# Substitutions in a nanobody against a Chloroflexota GGDEF domain-containing protein

The target is a GGDEF domain-containing protein from Chloroflexota, possibly just one domain of it: MVTHSYPNKPLDWSGALQRRVFLDEAVTEFRKFQRYGHPFAFLILDIDEWQAFSQRTAPQIAETVLKQLVTALTQMLREHDRIGRLGSDEFGVLLLETDRQAALRTAERIRQDCAALVFSLGEQDYTLTLSIGGSLPRVEDSSFEKVFLRADQALQRAKQNGRNRVELE

The starting binder is this nanobody (VHH): QVQLVESGGGLVQPGGSLRLSCAASGSISSLNLLGWYRQAPGEQRESVASMTSSGGTRYADSVKGRFTISRDNAKNTVALQMNSLKPEDTAVYYCHAILIPNRRVSDYWGQGTQVTVSS

Folding the sequences together gives this model.
């Protein structure tokens, strides 16, 4: 049973977990990996061309699209998975109990499903794509920050290689 | 299609409490972001509280500690418990949800319920 039992986990205004809360949960999952070997994957999702989009729309439109995007991303995830706000156009995802092969399949599904969505604001429709970088913890990692750095490097490769793509370390 | 219906508004004295309820057609657990907005006369509509299907919550700074959002999956409802009400809480309160029928992401709004906090 997926729980509603964690009352008052702080969200940011987009509906994703606040950065601090999300990163605390990531550190917790990393410690579970170190102690029990529970696999997880960490993804960084970056909205392609977001600065151009946000500059050509009213701030309220950009805000609504972000809320809609977070809602859609949450629906693509299991209830145990986590989504958090990392920056203005960046989101983190924790995929619990997930090995590398499953992480790649899930990340690619997220990319494809997002690209197929229409974001509707009354008479206006918008589409978005994501670049995704990911990584999994390794036994030799000294901290979650090593996982984060590899995911970020993978994300930069996704963007350099044409955006709208997944790279997994 | 989702329809949202608010109830529980009314007139209350400062310091009092009200409980708003929003009934949704369709499963409430499939609504990944559900929340309450309010609009005072001459003001823009503002977010008051929101909740995800996983139980994450957000509150406007002006209502933290006084308002609590909750959901009742058995009754397919979302509630806003409003305690320690102040005159500045006077507004029409709207239930809000985001749904994705047929890969189209859209906002849905209730018709609103009036809350008046006055001596």
């Amino acid at each position: 049973m997926v729980t509603h039992s964690y009352p008052n986990k702080p969200l940011d205004w987009s509906g994703a977990l606040q950065r601090r809360v999300f990163l605390d949960e990531a550190v917790t999952e990393f410690r579970k990996f170190q102690r029990y070997g529970h696999p997880f994957a960490f993804l960084i999702l970056d909205i392609d061309e977001w600065q151009a989009f946000s500059q050509r729309t009213a701030p309220q439109i950009a805000e609504t699209v972000l809320k809609q995007l977070v809602t859609a991303l949450t629906q693509m995830l299991r209830e145990h998975d986590r989504i958090g706000r990392l920056g203005s156009d960046e989101f983190g995802v924790l995929l619990l109990e997930t090995d590398r092969q499953a992480a790649l399949r899930t990340a690619e599904r997220i990319r494809q499903d997002c690209a197929a969505l229409v974001f509707s604001l009354g008479e206006q429709d918008y589409t978005l794509t994501l670049s995704i970088g990911g990584s999994l913890p390794r036994v030799e990692d000294s901290s979650f920050e090593k996982v984060f750095l590899r995911a970020d490097q993978a994300l930069q490769r996704a963007k350099q290689n044409g955006r709208n793509r997944v790279e997994l370390e | 299609q989702v329809q949202l219906v608010e109830s529980g508004g009314g007139l209350v004295q400062p310091g009092g409490s009200l409980r708003l309820s929003c009934a949704a057609s369709g499963s409430i657990s499939s609504l990944n972001l559900l929340g309450w907005y309010r609009q005072a006369p001459g003001e823009q509509r503002e977010s008051v509280a929101s909740m995800t299907s996983s139980g994450g919550t957000r509150y406007a700074d002006s209502v933290k500690g006084r308002f609590t959002i909750s959901r009742d999956n058995a009754k397919n409802t979302v509630a806003l418990q409003m305690n320690s009400l102040k005159p500045e809480d006077t507004a029409v309160y709207y239930c809000h949800a985001i749904l994705i029928p047929n890969r189209r992401v859209s906002d849905y709004w209730g018709q609103g319920t009036q809350v008046t906090v006055s001596s």

Numbering runs sequentially along each chain, with no antibody scheme. All structures and changes in binding described here are computed, and none is measured.

The site spans the target's N-terminal loop, a helix and a strand. The binder's CDR2 lies along the loop, near target N8 to W13. On the helix, binder Y37 and D107 hydrogen-bond to target K67 and Q68 respectively, while binder N32, I98 and I100 cover the stretch from K67 to Q75. CDR3 also pairs with the backbone of target V118 and S120 in the strand, and its R104 forms a salt bridge with target D125.

Each step makes one substitution in the reference, meaning the best design so far, initially the starting nanobody.

## Step 1: Y to R at position 59

Following Y to R at position 59, the complex is predicted to be much less stable. Neither side chain at this CDR2 position keeps a steady contact with the target, so the contacts do not explain the result. Possibly the ring supports the nanobody's local structure in a way that a flexible, charged arginine cannot. The reference keeps Y59.

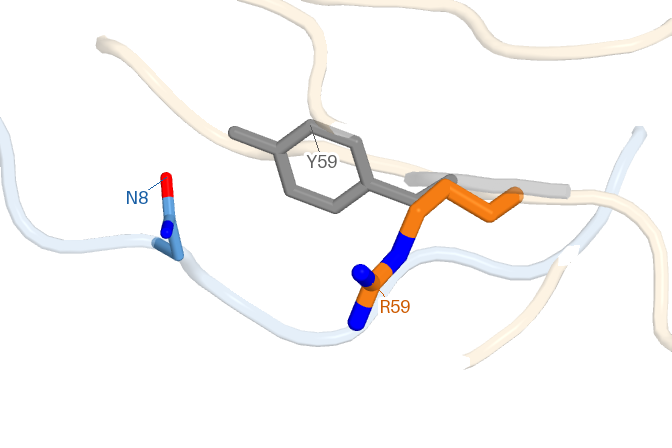
Y to R at position 59 near target N8, with the old side chain in gray, the new one in orange and the target in blue. Throughout, dashed lines are the polar contacts of just the one model drawn; some don't hold up in repeat predictions, and the text doesn't count them.

## Step 2: G to D at position 56

The computed verdict on G to D at position 56 is affinity-reducing. The CDR2 glycine only grazes target K9 and L11. Aspartate rests against L11, and binder N32 picks up target T71, yet the added contact does not pay. Glycine may allow a backbone shape or close approach that a side chain disturbs. G56 stays.

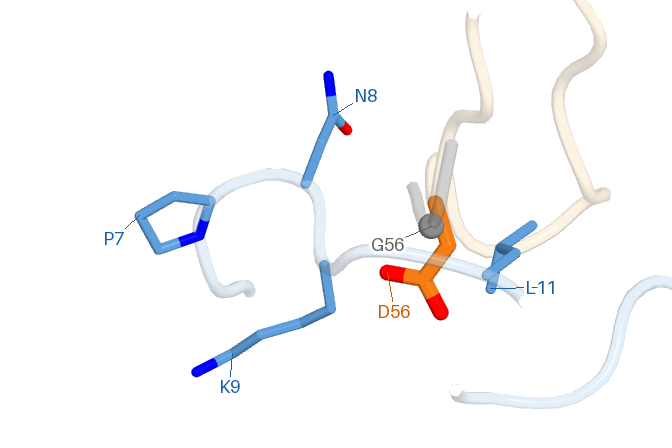
G to D at position 56, with target P7, N8, K9 and L11.

## Step 3: T to E at position 57

With T to E at position 57, the prediction is that the binder may well bind far less avidly. T57 in CDR2 hydrogen-bonds to target N8 and pairs its backbone with K9 and L11. The variant cannot be placed reliably, so its contacts are unknown. A long, charged glutamate plausibly fits poorly where a compact, beta-branched threonine favors an extended backbone. The substitution is dropped.

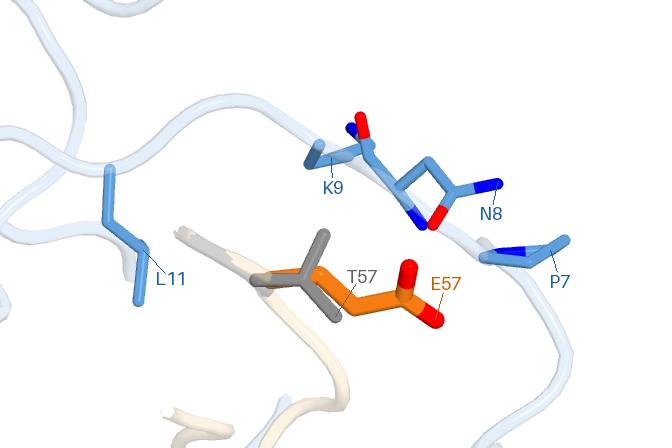
T to E at position 57, laid onto the reference pose beside target P7, N8, K9 and L11.

## Step 4: G to S at position 56

With G to S at position 56, the modelled binder appears to hold the target less tightly. Serine leans on target L11, but binder T57 loses its backbone hydrogen bond to that residue. Since even a small, neutral side chain is costly, aspartate's charge is unlikely to be the whole problem in step 2. The reference is unchanged.

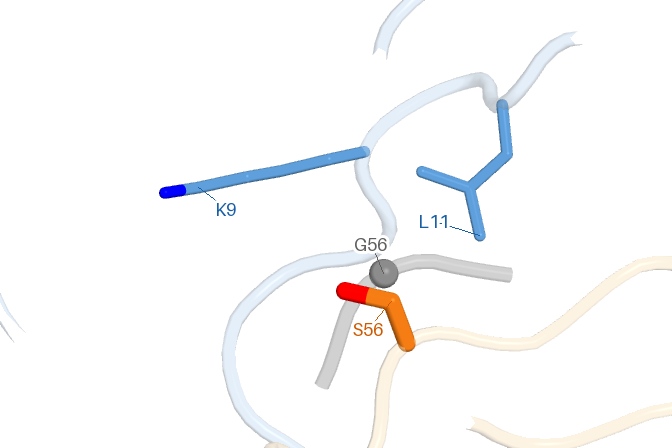
G to S at position 56, with target K9 and L11.

## Step 5: R to T at position 103

Modelling suggests that R to T at position 103 greatly hinders recognition of the target. This CDR3 arginine lies against target L117 and bonds backbone to backbone with V118. The variant has no dependable binding arrangement. Threonine could in principle make the same backbone bond, so the missing feature may be arginine's reach, including the hydrocarbon stem that can cover a leucine. R103 is retained.

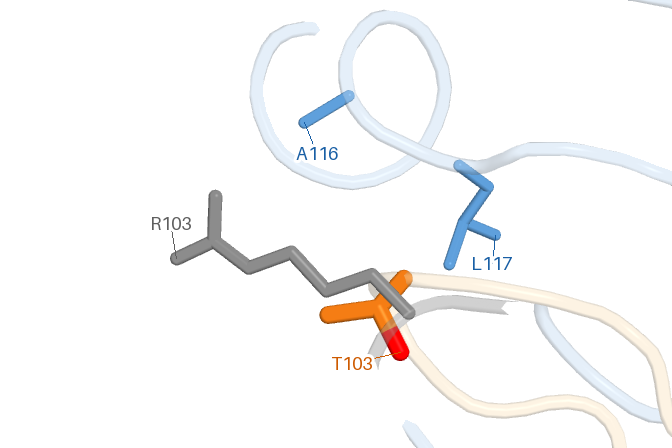
R to T at position 103, laid onto the reference pose beside target A116 and L117.

## Step 6: Y to F at position 59

Y to F at position 59 is a probable wash for predicted binding. Like tyrosine, phenylalanine makes no lasting target contact. Taken with the arginine result, this suggests that the aromatic ring matters and the hydroxyl is dispensable. With nothing gained, the reference keeps tyrosine.

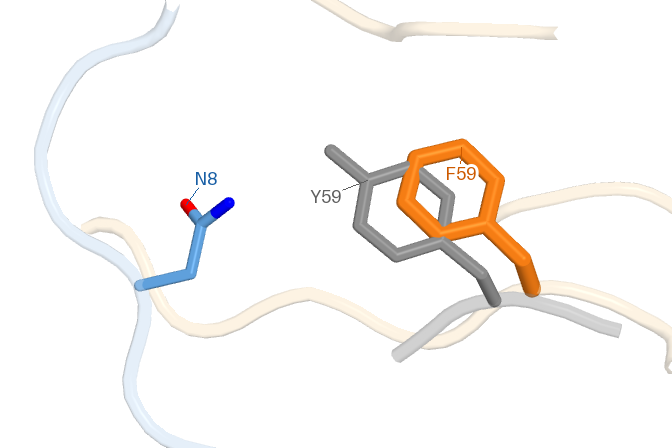
Y to F at position 59, with target N8.

## Step 7: V to L at position 105

After V to L at position 105, the computed complex is far less stable. V105 in CDR3 nestles among target Q68, L117 and F119, while its backbone bonds to Q68 and pairs with V118 and S120. No trustworthy placement emerges for the variant. Leucine is also hydrophobic but branches farther out, and in a snug space that could push the paired strands apart. V105 stays.

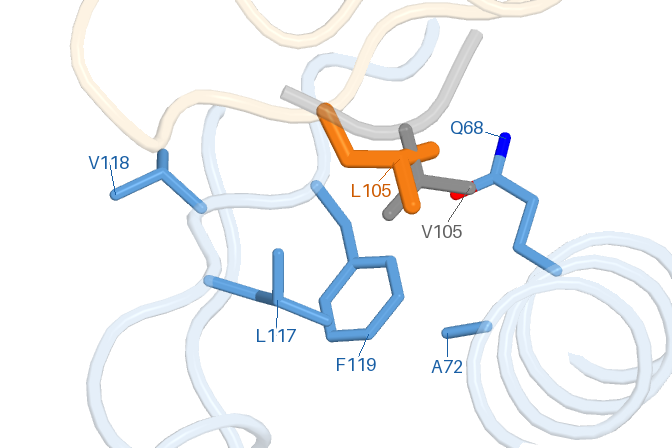
V to L at position 105, with target Q68, A72, L117, V118 and F119.

## Step 8: I to A at position 98

I to A at position 98 is predicted to be strongly affinity-reducing. The CDR3 isoleucine sits across target K67, Q68 and T71, polar residues whose carbon atoms still offer a packing surface. The alanine variant's position on the target is uncertain, but a methyl group is probably too short to fill this space against the helix. The reference keeps I98.

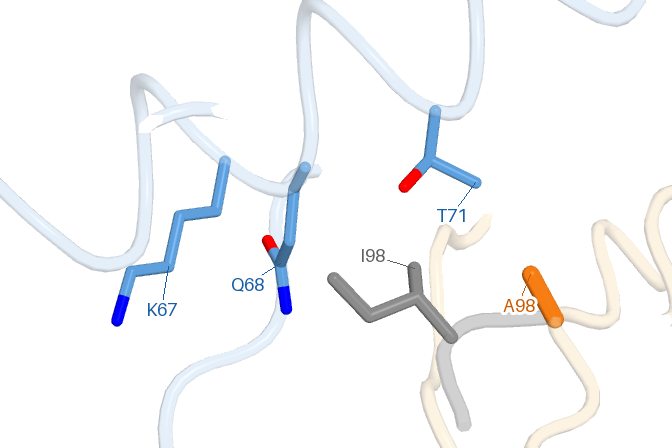
I to A at position 98, with target K67, Q68 and T71.

## Step 9: T to N at position 52

With T to N at position 52, the binder may well bind more avidly, according to the prediction. The CDR2 threonine only brushes target L11 and G15, whereas asparagine hydrogen-bonds to Y6 and settles against L11. Its amide extends farther than threonine's hydroxyl, which likely brings the target loop within reach. Elsewhere, binder N32 gains contact with target T71 and binder I100 loses Q75. This variant becomes the reference.

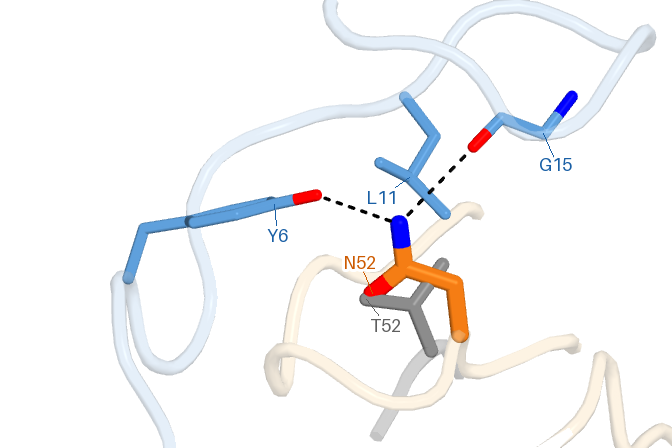
T to N at position 52, with target Y6, L11 and G15.

## Step 10: G to D at position 56, alongside N52

With G to D at position 56 in the new reference, the modelled binder appears to bind much less tightly. Glycine here skims target Y6, N8, K9 and L11. Aspartate hydrogen-bonds to the K9 backbone and presses against K9 and L11, but the binder shifts on the target. Making room for the side chain seems to cost more than the contacts return. It is not carried forward.

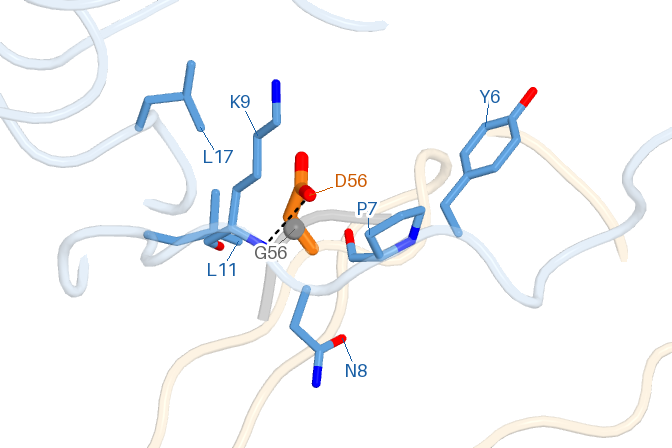
G to D at position 56, with target Y6, P7, N8, K9, L11 and L17.

## Step 11: I to F at position 100

The model suggests that I to F at position 100 severely hinders recognition. In the reference, this CDR3 isoleucine rests on target A72. The variant finds no convincing fit, perhaps because a broad, rigid ring is too bulky so close to the helix. I100 remains.

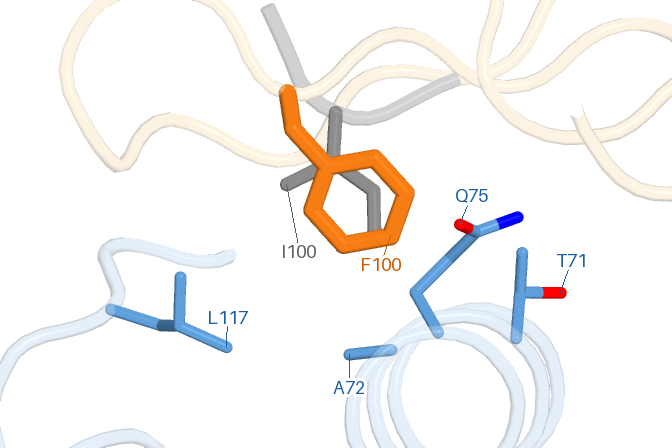
I to F at position 100, with target T71, A72, Q75 and L117.

## Step 12: G to R at position 56

G to R at position 56 is a probable impairment of predicted binding. Arginine trades glycine's light contacts for equally faint ones with target P7 and K9. Its binder neighbors lose more: N52 no longer packs against target L11, T57 gives up its backbone bond to L11, and R58 leaves D12. Acidic, neutral and basic replacements all fare worse, which points to a need for glycine itself. The reference is unchanged.

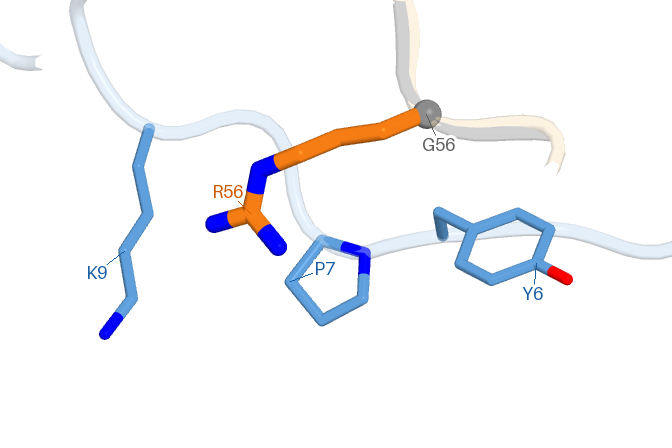
G to R at position 56, with the old binder laid onto the new pose beside target Y6, P7 and K9.

## Step 13: S to M at position 106

Following S to M at position 106, the complex is expected to be much less stable. Both residues at this CDR3 position make only glancing contact with target Q68 and S120, but the binder's placement changes. The local contacts offer no explanation, though the longer side chain might disturb CDR3 next to V105. S106 stays.

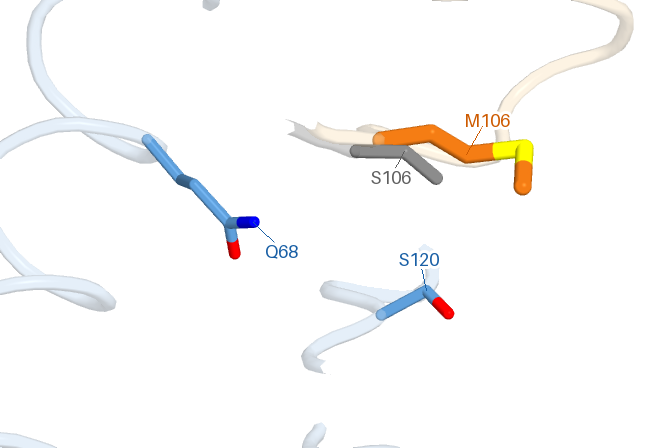
S to M at position 106, with target Q68 and S120.

## Step 14: R to Y at position 58

The computed verdict on R to Y at position 58 is affinity-enhancing. Tyrosine in CDR2 meets the same target residues as arginine: L11, D12 and W13. Binder I100 also gains contact with target T71. Since position 58 keeps its partners, the benefit may lie in how well they fit, with a flat ring suiting leucine and tryptophan better than a flexible, charged chain. Y58 joins N52 in the reference.

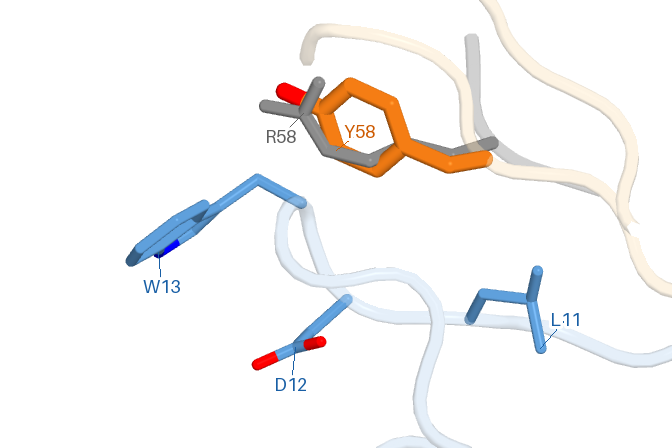
R to Y at position 58, with target L11, D12 and W13.

## Step 15: S to T at position 106

With S to T at position 106, the modelled binder may well bind about as before. Threonine, like serine, scarcely reaches target Q68 and S120. Set beside methionine, this suggests that the position tolerates small hydroxyl-bearing residues but gets little from an extra methyl group. The reference keeps serine.

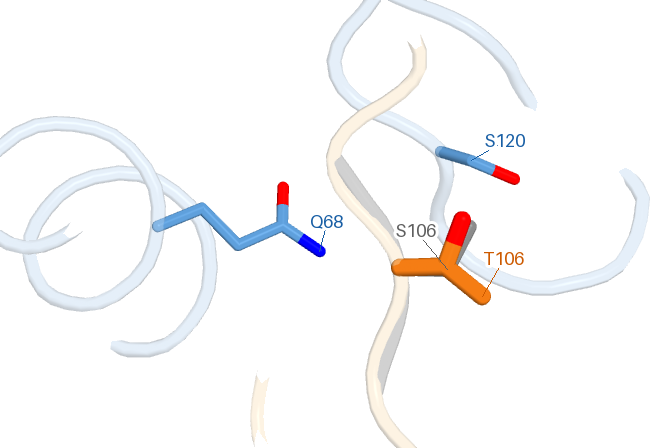
S to T at position 106, with target Q68 and S120.

## Step 16: N to P at position 32

With N to P at position 32, the binder appears to bind more tightly in the prediction. The CDR1 asparagine contacts target T71 and Q75 and hydrogen-bonds to Q75. Proline keeps only the packing against Q75, and binder I100 also loses target T71.

In exchange, binder S53 hydrogen-bonds to target Q75, binder L33 meets K67, and binder R103 regains its starting contact with L117. Proline restricts the backbone, so it may hold CDR1 in a shape that seats the surrounding residues better. P32 is carried forward.

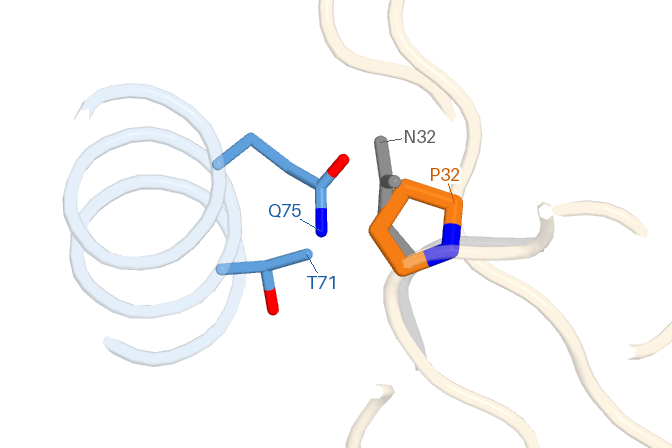
N to P at position 32, with target T71 and Q75.

## The resulting design

The best design combines T to N at position 52, R to Y at position 58 and N to P at position 32. It is predicted to bind far better than the start, and its interface is modelled with confidence.

Its sequence is: QVQLVESGGGLVQPGGSLRLSCAASGSISSLPLLGWYRQAPGEQRESVASMNSSGGTYYADSVKGRFTISRDNAKNTVALQMNSLKPEDTAVYYCHAILIPNRRVSDYWGQGTQVTVSS

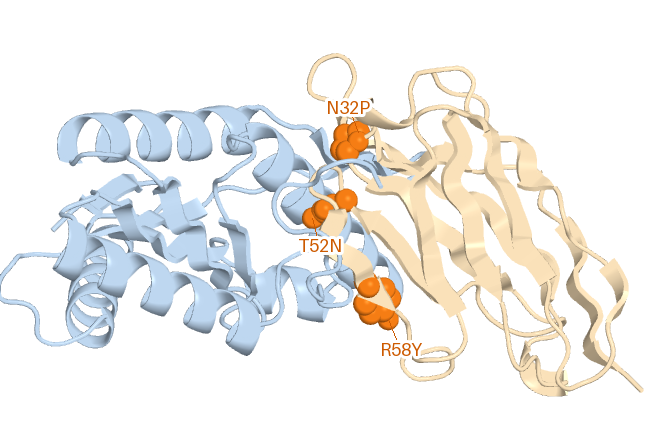
The whole final complex, with the target pale blue, the binder pale orange and the side chains of binder P32, N52 and Y58 as orange spheres.

## What this target wants from a binder

Along the target's strand and helix, the predictions favor a closely fitted CDR3. Binder R103 and V105 pair with the strand backbone, and in the final model R103 and R104 form salt bridges with target D113 and D125 respectively. Beta-branched hydrophobic residues at binder positions 98, 100 and 105 supply the packing. Binder Y37 and D107 add hydrogen bonds to the helix, although they, like R104, are untested by substitution.

At the target's N-terminal loop, the predictions favor a CDR2 with an amide at 52, glycine at 56, threonine at 57 and an aromatic ring at 58. They also favor proline at binder position 32, an aromatic residue at 59 and a small polar one at 106, possibly for their effects on the binder's own shape.

The changes to avoid, on these predictions, are adding a side chain at 56, introducing a long charged residue at 57 or 59, shortening 98 or 103, and putting substantially more bulk at 100 or 106. At 105, even the modest change from valine to leucine is strongly disfavored.